# Editing a minibinder against a Synechococcus stress responsive A/B barrel protein

A threonine stands in the middle of this binding site, offering both a hydroxyl group and a small greasy surface, with leucines and charged residues around it. The target is a stress responsive A/B barrel domain protein from an unclassified Synechococcus, possibly one domain of it, and the binder has 82 residues.

Target sequence: MMTSPKIVHIGLWKVKKEVSSKALSDVDKQVKALKNKIPGIELAHAGPLETFNLPKEIVDAFSILPDVTLLARGYNHALFIIFEDKNYRILYDTSKAHLDLSPAMMPLIEGGMKGVLTVDFCLPRI

Starting binder sequence: DADMLFILVIAVARLRQAVDMFKEDPDAARRFRDLLASNFDAVEELARKLERAAGGMSEEERRALRRARRRLDRARREFRSQ

The predicted pose of the binder on its target:
């Protein structure tokens, strides 16, 4: 029987401009704590996006590139979770700790669910 | 509110998905039965919380909540029958 791959879960949020760094840090701590509350989490972390801005001179010289280099399309915060397999990933969505996180997180996000993007992909075991 | 109702609708769909997935994988069904049961309880708690707050909802929202309740109950019955 073939071992199932790990699942990488990434969430991107459009955090409201007026959200304090303390409020955001508190939510990041709740995300980090998920590892201890939800079975099958290998790593859980959240934090602000790092853009690694290019020099303005370069960006201006390649005016057709502003979307292709480091643009986050308005997202400014990320959640990153590694699950041991797809079963744990699916069960995560309906776990109590995840459902409790939603009311803490949603008020911070511009546009509610429209300010959230989630992706999942397989991480083959090596 | 409307965000929490949307979350309930998605959660119920995910419970349905998990039940269906484990029908096709008996080893996973055995390994995760207790965790899935606990997740049903968590979604039930969310549903009851929204139902207690239904007086503040629009008629459209109350209809969506009733649909989510029926789907949750159906998924749980199917889960228990396995």
């Amino acid at each position: 029987m073939m071992t199932s791959p790990k699942i990488v879960h990434i969430g991107l949020w459009k955090v409201k401009k007026e959200v304090s760094s303390k409020a955001l840090s508190d939510v990041d701590k709740q995300v980090k704590a998920l590892k201890n509350k939800i079975p099958g989490i290998e790593l859980a972390h959240a934090g602000p996006l790092e853009t690694f801005n290019l020099p303005k001179e370069i960006v201006d010289a390649f005016s057709i590139l502003p979307d292709v280099t480091l643009l986050a399309r308005g997202y400014n915060h990320a959640l990153f979770i590694i699950f041991e397999d797809k079963n744990y990933r699916i069960l995560y969505d309906t776990s109590k700790a995840h459902l409790d996180l939603s009311p803490a997180m949603m008020p911070l996000i511009e546009g509610g669910m429209k300010g959230v993007l989630t992706v999942d992909f397989c991480l083959p075991r090596i | 509110d409307a965000d929490m109702l949307f979350i309930l609708v998605i959660a119920v769909a995910r419970l349905r998905q998990a039940v269906d997935m484990f029908k096709e994988d008996p080893d996973a069904a055995r390994r995760f039965r207790d965790l899935l049961a606990s997740n049903f309880d968590a979604v039930e708690e969310l549903a009851r919380k929204l139902e207690r707050a239904a007086g503040g909802m629009s008629e459209e929202e109350r209809r969506a909540l009733r649909r989510a309740r029926r789907r949750l109950d159906r998924a749980r019955r199917e889960f228990r029958s396995q």

The threonine is the target's Thr94, and the mostly helical site around it faces the binder's first two helices. Every structure and outcome here is computed, and no affinity has been measured. Each mutant is made from the current lead, initially the starting binder, and compared with it.

## Leu46→Ile

The binder's Leu46, in helix 2, has no consistent contact with the target. With isoleucine there, the prediction is essentially unchanged, and the edit is not kept. Ile46 does reach the target's Leu99, but that hydrophobic contact apparently adds too little to matter.

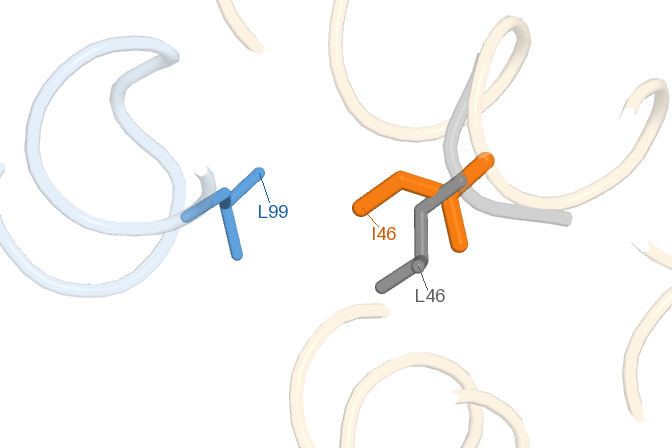
Leu46→Ile beside Leu99, with the old side chain in gray, the new one in orange and the target's residues in blue. Here and below, any dashes link polar atoms that lie close in one sampled model; the text counts only contacts that most of the models share.

## Ile7→Phe, Ala11→Glu and Asn39→Ser

In binder helix 1, Ile7 grazes the target's Leu99, Ser102 and Met106, while Ala11 grazes Thr94 and Leu99. In helix 2, Asn39 hydrogen-bonds to the target's Thr94 and the backbone of Leu91, and rests against Thr94 and Ser95.

The mutant is strongly disfavored by the calculation, which cannot place it reliably on the target. Serine may be too short for asparagine's hydrogen bonds, or glutamate unwelcome beside a leucine, but no single edit can be blamed.

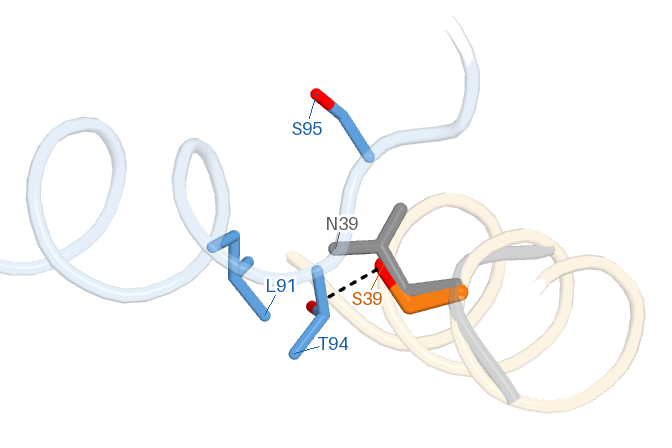
Asn39→Ser with the target's Leu91, Thr94 and Ser95.

## Phe22→Thr, Leu36→Arg and Asn39→Glu

The binder's Phe22, in helix 1, and Leu36, in helix 2, both lean on the target's Leu91, and Phe22 also meets Asn87. Asn39 supplies the hydrogen bonds beside them.

This combination underperforms badly in silico, with no dependable binding arrangement. Plausibly it strips hydrophobic cover from the target's Leu91, and a charged glutamate cannot donate a hydrogen bond as asparagine can. Their separate effects are unknown.

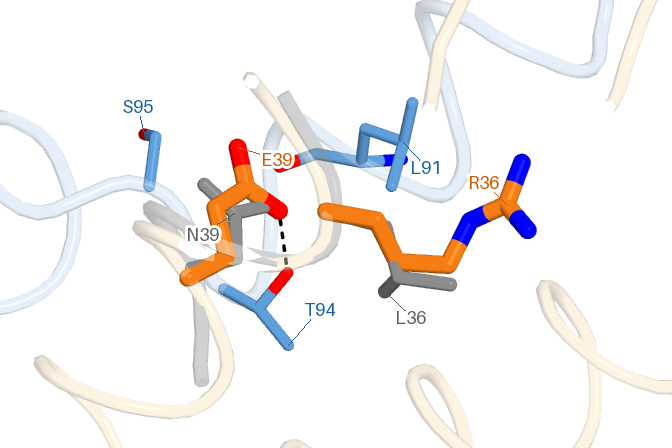
Asn39→Glu and Leu36→Arg near the target's Leu91, Thr94 and Ser95.

## Leu46→Val

The binder's Leu46, which makes no regular contact, is swapped for a shorter side chain. The calculation rates the two about equally, so leucine stays. Val46 only skims the target's Leu99, suggesting that these aliphatic residues all contribute little here.

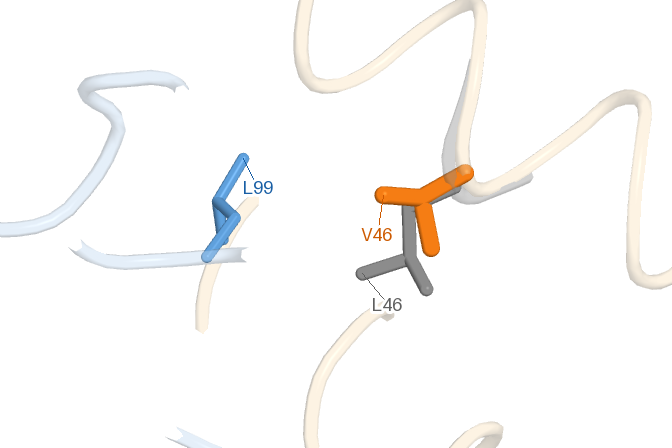
Leu46→Val beside the target's Leu99.

## Leu15→Phe

The binder's Leu15, in helix 1, lies against the target's Thr94. With phenylalanine, the modelled interface deteriorates. The ring only brushes Thr94, although the binder's Ile7 gains contact with the target's Ser102. A larger side chain need not pack better, and the flat ring probably fits this spot less well than leucine.

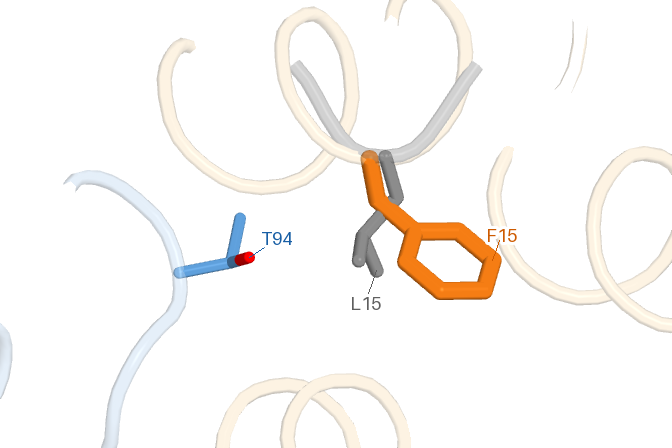
Leu15→Phe beside the target's Thr94.

## Ala18→Phe

Ala18, in binder helix 1, makes only glancing contact with the target's Ile90 and Leu91. The mutant comes out behind in the prediction.

Phe18 presses against the target's Asn87, Ile90 and Leu91. The binder's Arg14 and Gln17 also gain Ile90, and its Asp3 gains Met113, while its Phe22 loses Asn87 and Leu91. The new ring may crowd its neighbor, though the contacts alone do not explain the decline.

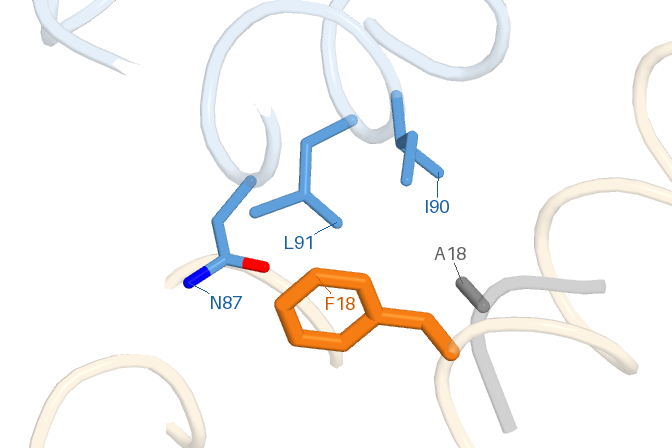
Ala18→Phe with the target's Asn87, Ile90 and Leu91.

## Leu15→Thr

The binder's Leu15, the partner of the target's Thr94, now becomes smaller and more polar. This edit is disfavored by the calculation. Thr15 makes only faint contact with Thr94, and the binder's Phe22 loses the target's Asn87. Since both a larger and a smaller residue loosen the Thr94 contact, leucine's shape seems to be what suits it.

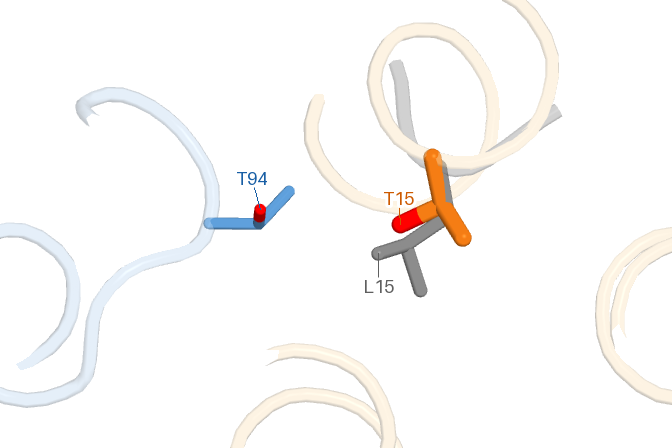
Leu15→Thr beside the target's Thr94.

## Asn39→Tyr

This time the binder's Asn39, with its hydrogen bonds to the target's Thr94 and Leu91 backbone, is edited alone. The modelled interface deteriorates sharply.

Tyr39 lies against the target's Leu91, Thr94 and Ser95 but makes neither hydrogen bond. The binder's Phe22 and Leu36 lose Leu91, and new contacts along helix 1 do not compensate. The compact amide probably anchors helix 2, a reading consistent with the mutants carrying serine or glutamate here.

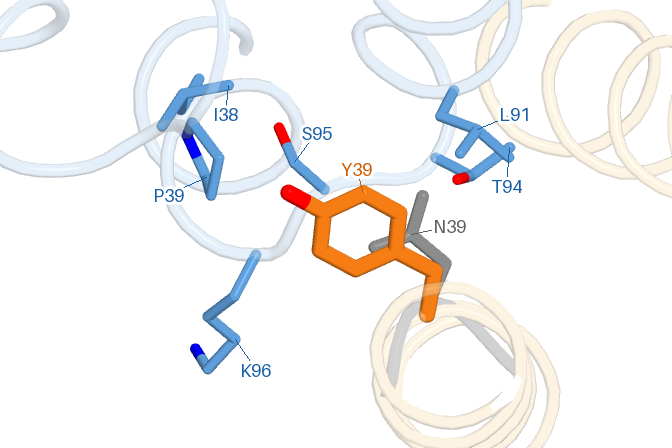
Asn39→Tyr among the target's Ile38, Pro39, Leu91, Thr94, Ser95 and Lys96.

## Ala11→Trp, Ala18→Leu and Glu45→Tyr

The binder's Ala11 lightly meets the target's Thr94 and Leu99, and its Ala18 does the same with Ile90 and Leu91. Glu45, in helix 2, forms a salt bridge with the target's Lys96. The mutant comes out far behind in the prediction.

Trp11 hydrogen-bonds to the backbone of the target's Asp93 and contacts Asp93, Thr94, His98 and Leu99. Leu18 settles against Ile90 and Leu91, while Tyr45 has no lasting partner. The binder's Met21 and Phe22 lose the target's Asn87, and its Arg14 loses its packing against Asp93. Added bulk may be levering helix 1 out of position, but the edits are not separated.

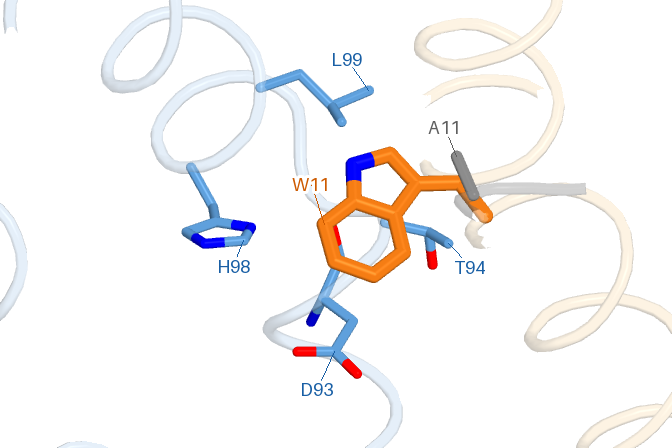
Ala11→Trp with the target's Asp93, Thr94, His98 and Leu99.

## Ala11→Ile

The binder's Ala11, just within reach of the target's Thr94 and Leu99, is now the only residue edited. The mutant underperforms in silico by a wide margin.

Ile11 contacts the target's Asp93, Thr94 and Leu99, and the binder's Ile7 gains Met113, but its Met21 and Phe22 again lose Asn87. Alanine's light contact probably reflects a close approach of the helices, where anything larger acts as a wedge.

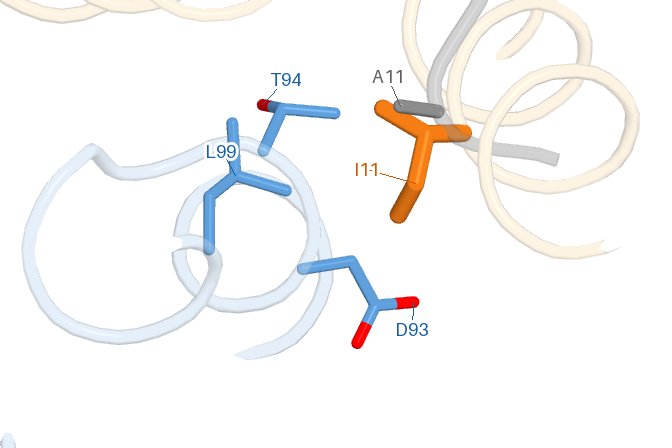
Ala11→Ile with the target's Asp93, Thr94 and Leu99.

## Glu45→Phe

This edit removes the binder carboxylate that pairs with the target's Lys96. The prediction hardly moves, and glutamate stays. Phe45 finds no regular partner, so the salt bridge appears dispensable, as solvent-exposed ones often are. That also makes Glu45→Tyr a less likely culprit in the earlier triple mutant.

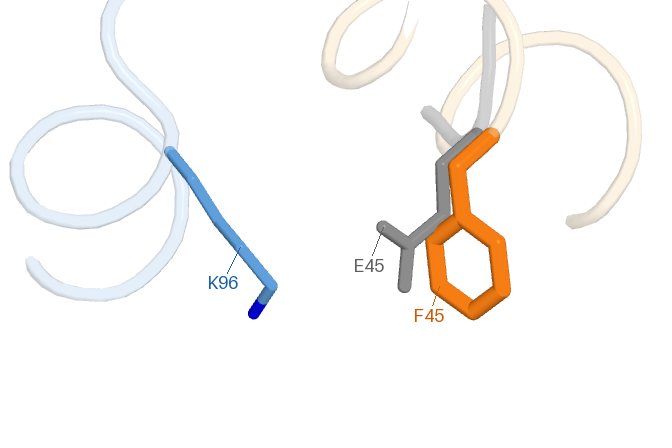
Glu45→Phe near the target's Lys96.

## Met21→Asn, Ala28→Val and Leu46→Phe

The binder's Met21, in helix 1, rests on the target's Asn87 and Ile90. In helix 2, Ala28 just reaches Asn87, and Leu46 has no consistent partner. The modelled interface improves, and this mutant becomes the current lead, with all three edits carried forward.

Asn21 only skims the target's Asn87 and Ile90, Val28 sits against Asn87, and Phe46 spans Leu99 and Pro103. The binder's Asp3 and Met4 gain the target's Met106 and its Gln17 gains Ile90, while its Phe22 loses Asn87 and Leu91. Better hydrophobic coverage is a plausible reason, but this mutant alone cannot apportion the credit.

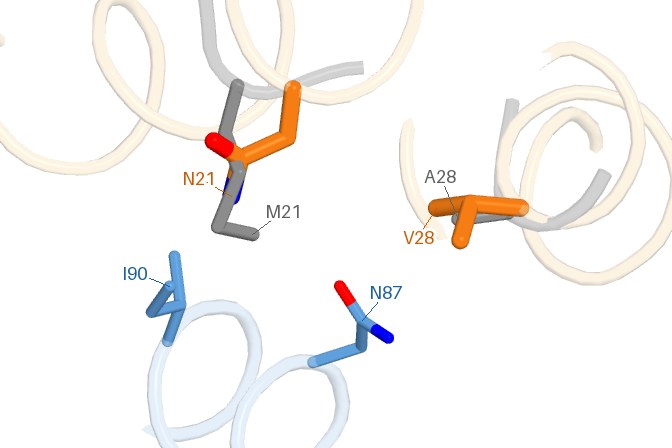
Met21→Asn and Ala28→Val with the target's Asn87 and Ile90.

## Arg14→Lys, Gln17→Asp and Val28→Ile

Arg14, in binder helix 1, forms a salt bridge with the target's Asp93 while lying near the like-charged Arg89. The binder's Gln17 touches the target's Ile90, and its Val28 touches Asn87. The mutant finishes about level in silico and is not adopted.

Lys14 preserves the salt bridge and Ile28 keeps Asn87, but Asp17 loses Ile90. The binder's Phe22 picks up the target's Asn87, Ile90 and Leu91, while its Asp3 and Met4 let go of Met106. Either the edits matter little or their effects cancel.

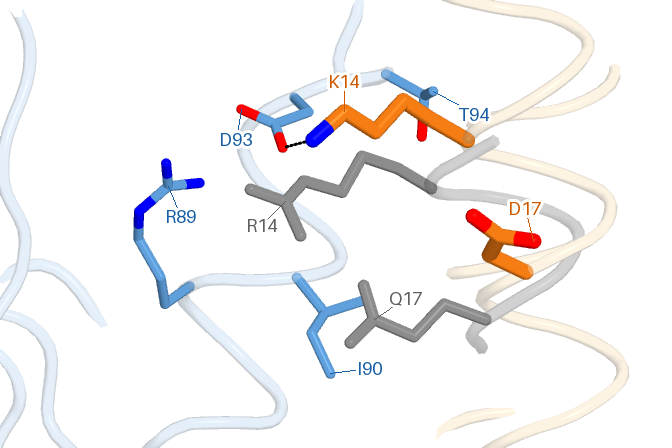
Arg14→Lys and Gln17→Asp with the target's Arg89, Ile90, Asp93 and Thr94.

## Val28→Ala

The binder's Val28, which rests on the target's Asn87, reverts to its starting residue. The calculation shows no real preference, and valine remains. Ala28 makes only marginal contact with Asn87, so Ala28→Val is unlikely to account for the earlier gain.

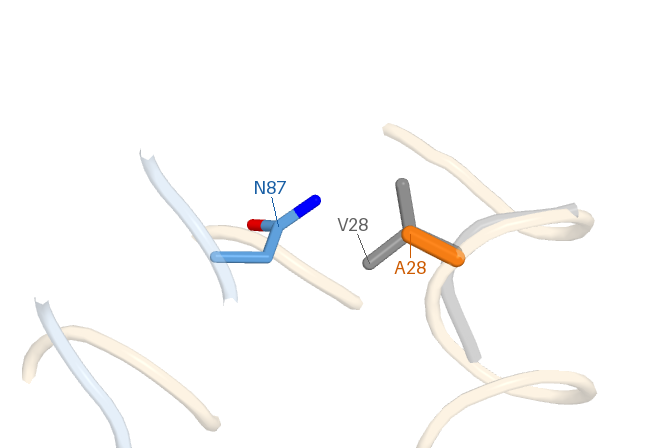
Val28→Ala beside the target's Asn87.

## Ile7→Leu, Ala11→Phe and Phe32→Trp

In the current lead, the binder's Ile7 contacts the target's Ser102 and Pro103, and its Ala11 grazes Asp93, Thr94 and Leu99. Phe32, in helix 2, lies against the target's Asn87, Tyr88 and Leu91. The mutant is heavily disfavored by the calculation.

Leu7 shifts to the target's Met113, Phe11 meets Leu99, and Trp32 keeps the same partners. The binder's Arg31 loses a salt bridge with the target's Asp85, and its Leu35 loses Tyr88. Given the result with Ala11→Ile, bulk at position 11 is the natural suspect, though the other edits may contribute.

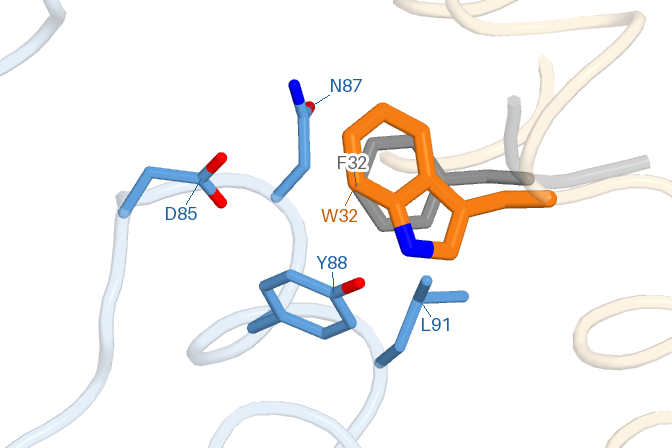
Phe32→Trp with the target's Asp85, Asn87, Tyr88 and Leu91.

## Phe32→Leu

The binder's ring against the target's Asn87, Tyr88 and Leu91 gives way to a branched aliphatic side chain. The modelled interface holds steady, and the lead is unchanged.

Leu32 keeps Tyr88 and Leu91 but not Asn87. The binder's Asn21 now hydrogen-bonds to Asn87, its Arg14 gains the target's Ile90, and its Asn39 gains Ser95. An aromatic ring does not appear necessary here.

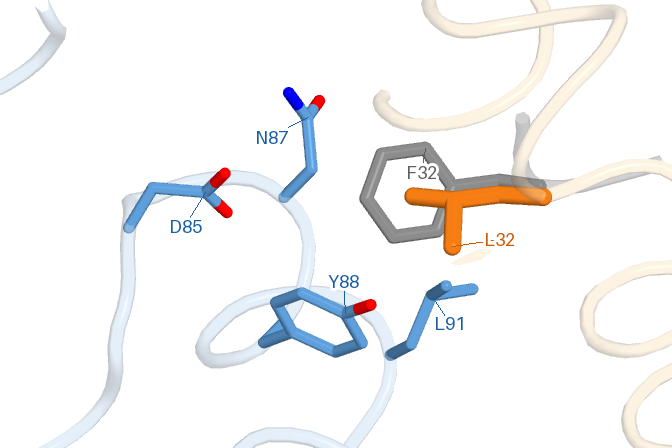
Phe32→Leu with the target's Asp85, Asn87, Tyr88 and Leu91.

## Phe32→Met

The same binder ring, touching the target's Asn87, Tyr88 and Leu91, is replaced with an unbranched side chain. This mutant outperforms the current lead in silico and takes its place.

Met32 retains all of those partners. The binder's Asn21, Arg14 and Asn39 gain the same contacts as with leucine, while its Leu36 loses the target's Leu91. Those shared gains cannot explain methionine's advantage by themselves. More likely, its flexible chain stays in touch with Asn87 while leaving its neighbors room to settle.

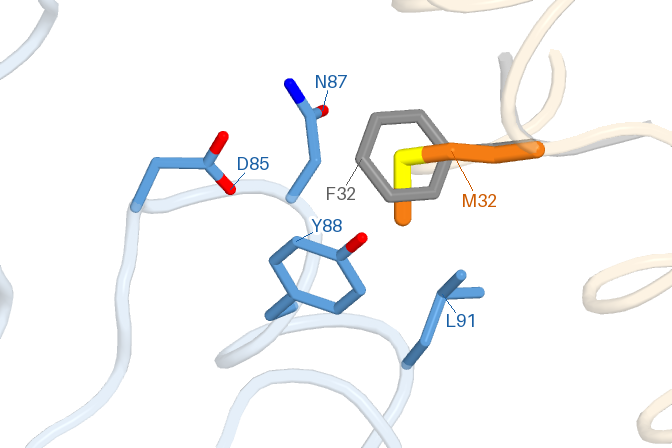
Phe32→Met with the target's Asp85, Asn87, Tyr88 and Leu91.

## Arg14→Glu

The binder's Arg14 now lies against the target's Ile90 and Asp93, salt-bridged to Asp93 and still close to Arg89. Reversing its charge puts the mutant far behind in the prediction.

Glu14 remains beside the target's Asp93, like charge against like. The binder's Asp3 loses the target's Met106 and its hydrogen bond to the Met113 backbone, and its Asn21 loses the bond to Asn87, although its Leu36 regains Leu91. Pairing with Asp93 seems to outweigh any repulsion from Arg89, which fits the tolerated mutant containing lysine.

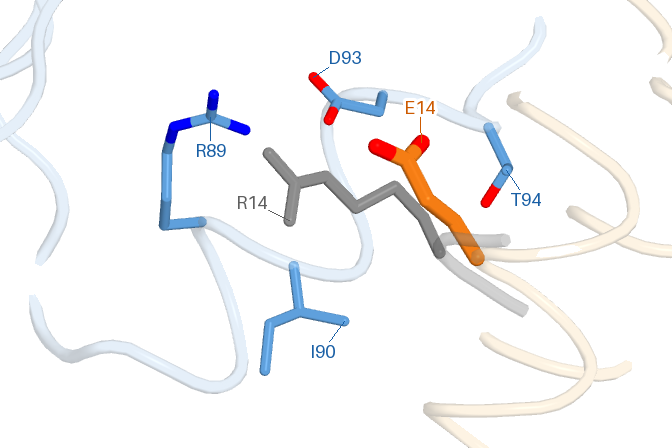
Arg14→Glu with the target's Arg89, Ile90, Asp93 and Thr94.

## Phe46→Leu

The binder's Phe46, spanning the target's Leu99 and Pro103, reverts to leucine. The mutant underperforms in silico, so phenylalanine stays.

Leu46 only brushes Leu99. The binder's Ile7 loses the target's Ser102 and its Arg14 loses Ile90, while its Leu36 regains Leu91. This reversion isolates a benefit from the ring, probably because it reaches Pro103, which leucine, isoleucine and valine do not.

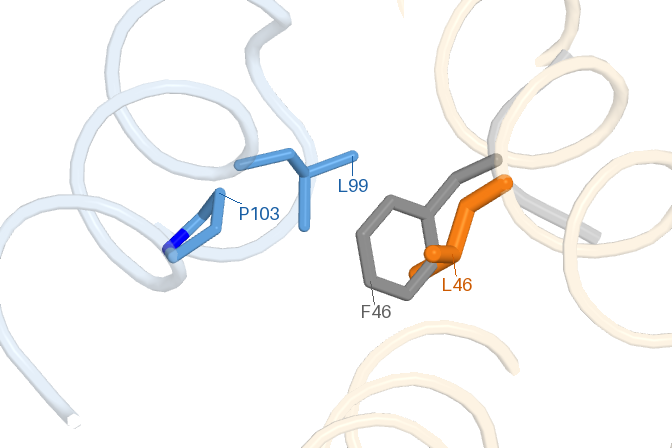
Phe46→Leu with the target's Leu99 and Pro103.

## The resulting design

The best design overall carries Met21→Asn, Ala28→Val, Phe32→Met and Leu46→Phe. It comes out far ahead of the starting binder in the prediction, and its interface is modelled with confidence.

Final binder sequence: DADMLFILVIAVARLRQAVDNFKEDPDVARRMRDLLASNFDAVEEFARKLERAAGGMSEEERRALRRARRRLDRARREFRSQ

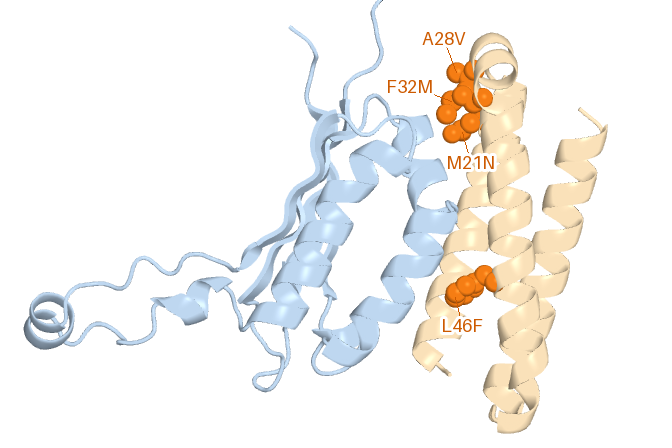
The whole final complex, with the target in pale blue, the binder in pale orange and the side chains that differ from the start as orange spheres.

## What this target wants from a binder

Around the target's Thr94, the predictions favor a precise fit: asparagine at binder position 39 to hydrogen-bond with Thr94 and the Leu91 backbone, leucine at 15, and alanine at 11. They also favor a positive charge at binder position 14, facing the target's Asp93.

On either side, they favor well-matched hydrophobic residues: a flexible methionine at binder position 32 against the target's Asn87, Tyr88 and Leu91, and phenylalanine at 46 across Leu99 and Pro103. The start of binder helix 1 covers the target's Pro103, Met106 and Met113, though no single edit tests its importance. Binder positions 28 and 45 look tolerant.

The predictions argue against enlarging the binder's Ala11 or Ala18, giving up its Asn39 hydrogen bonds, or placing a negative charge opposite the target's Asp93. Extra contacts alone are a poor guide, since several bulkier side chains touch more of the target and still leave the modelled interface worse.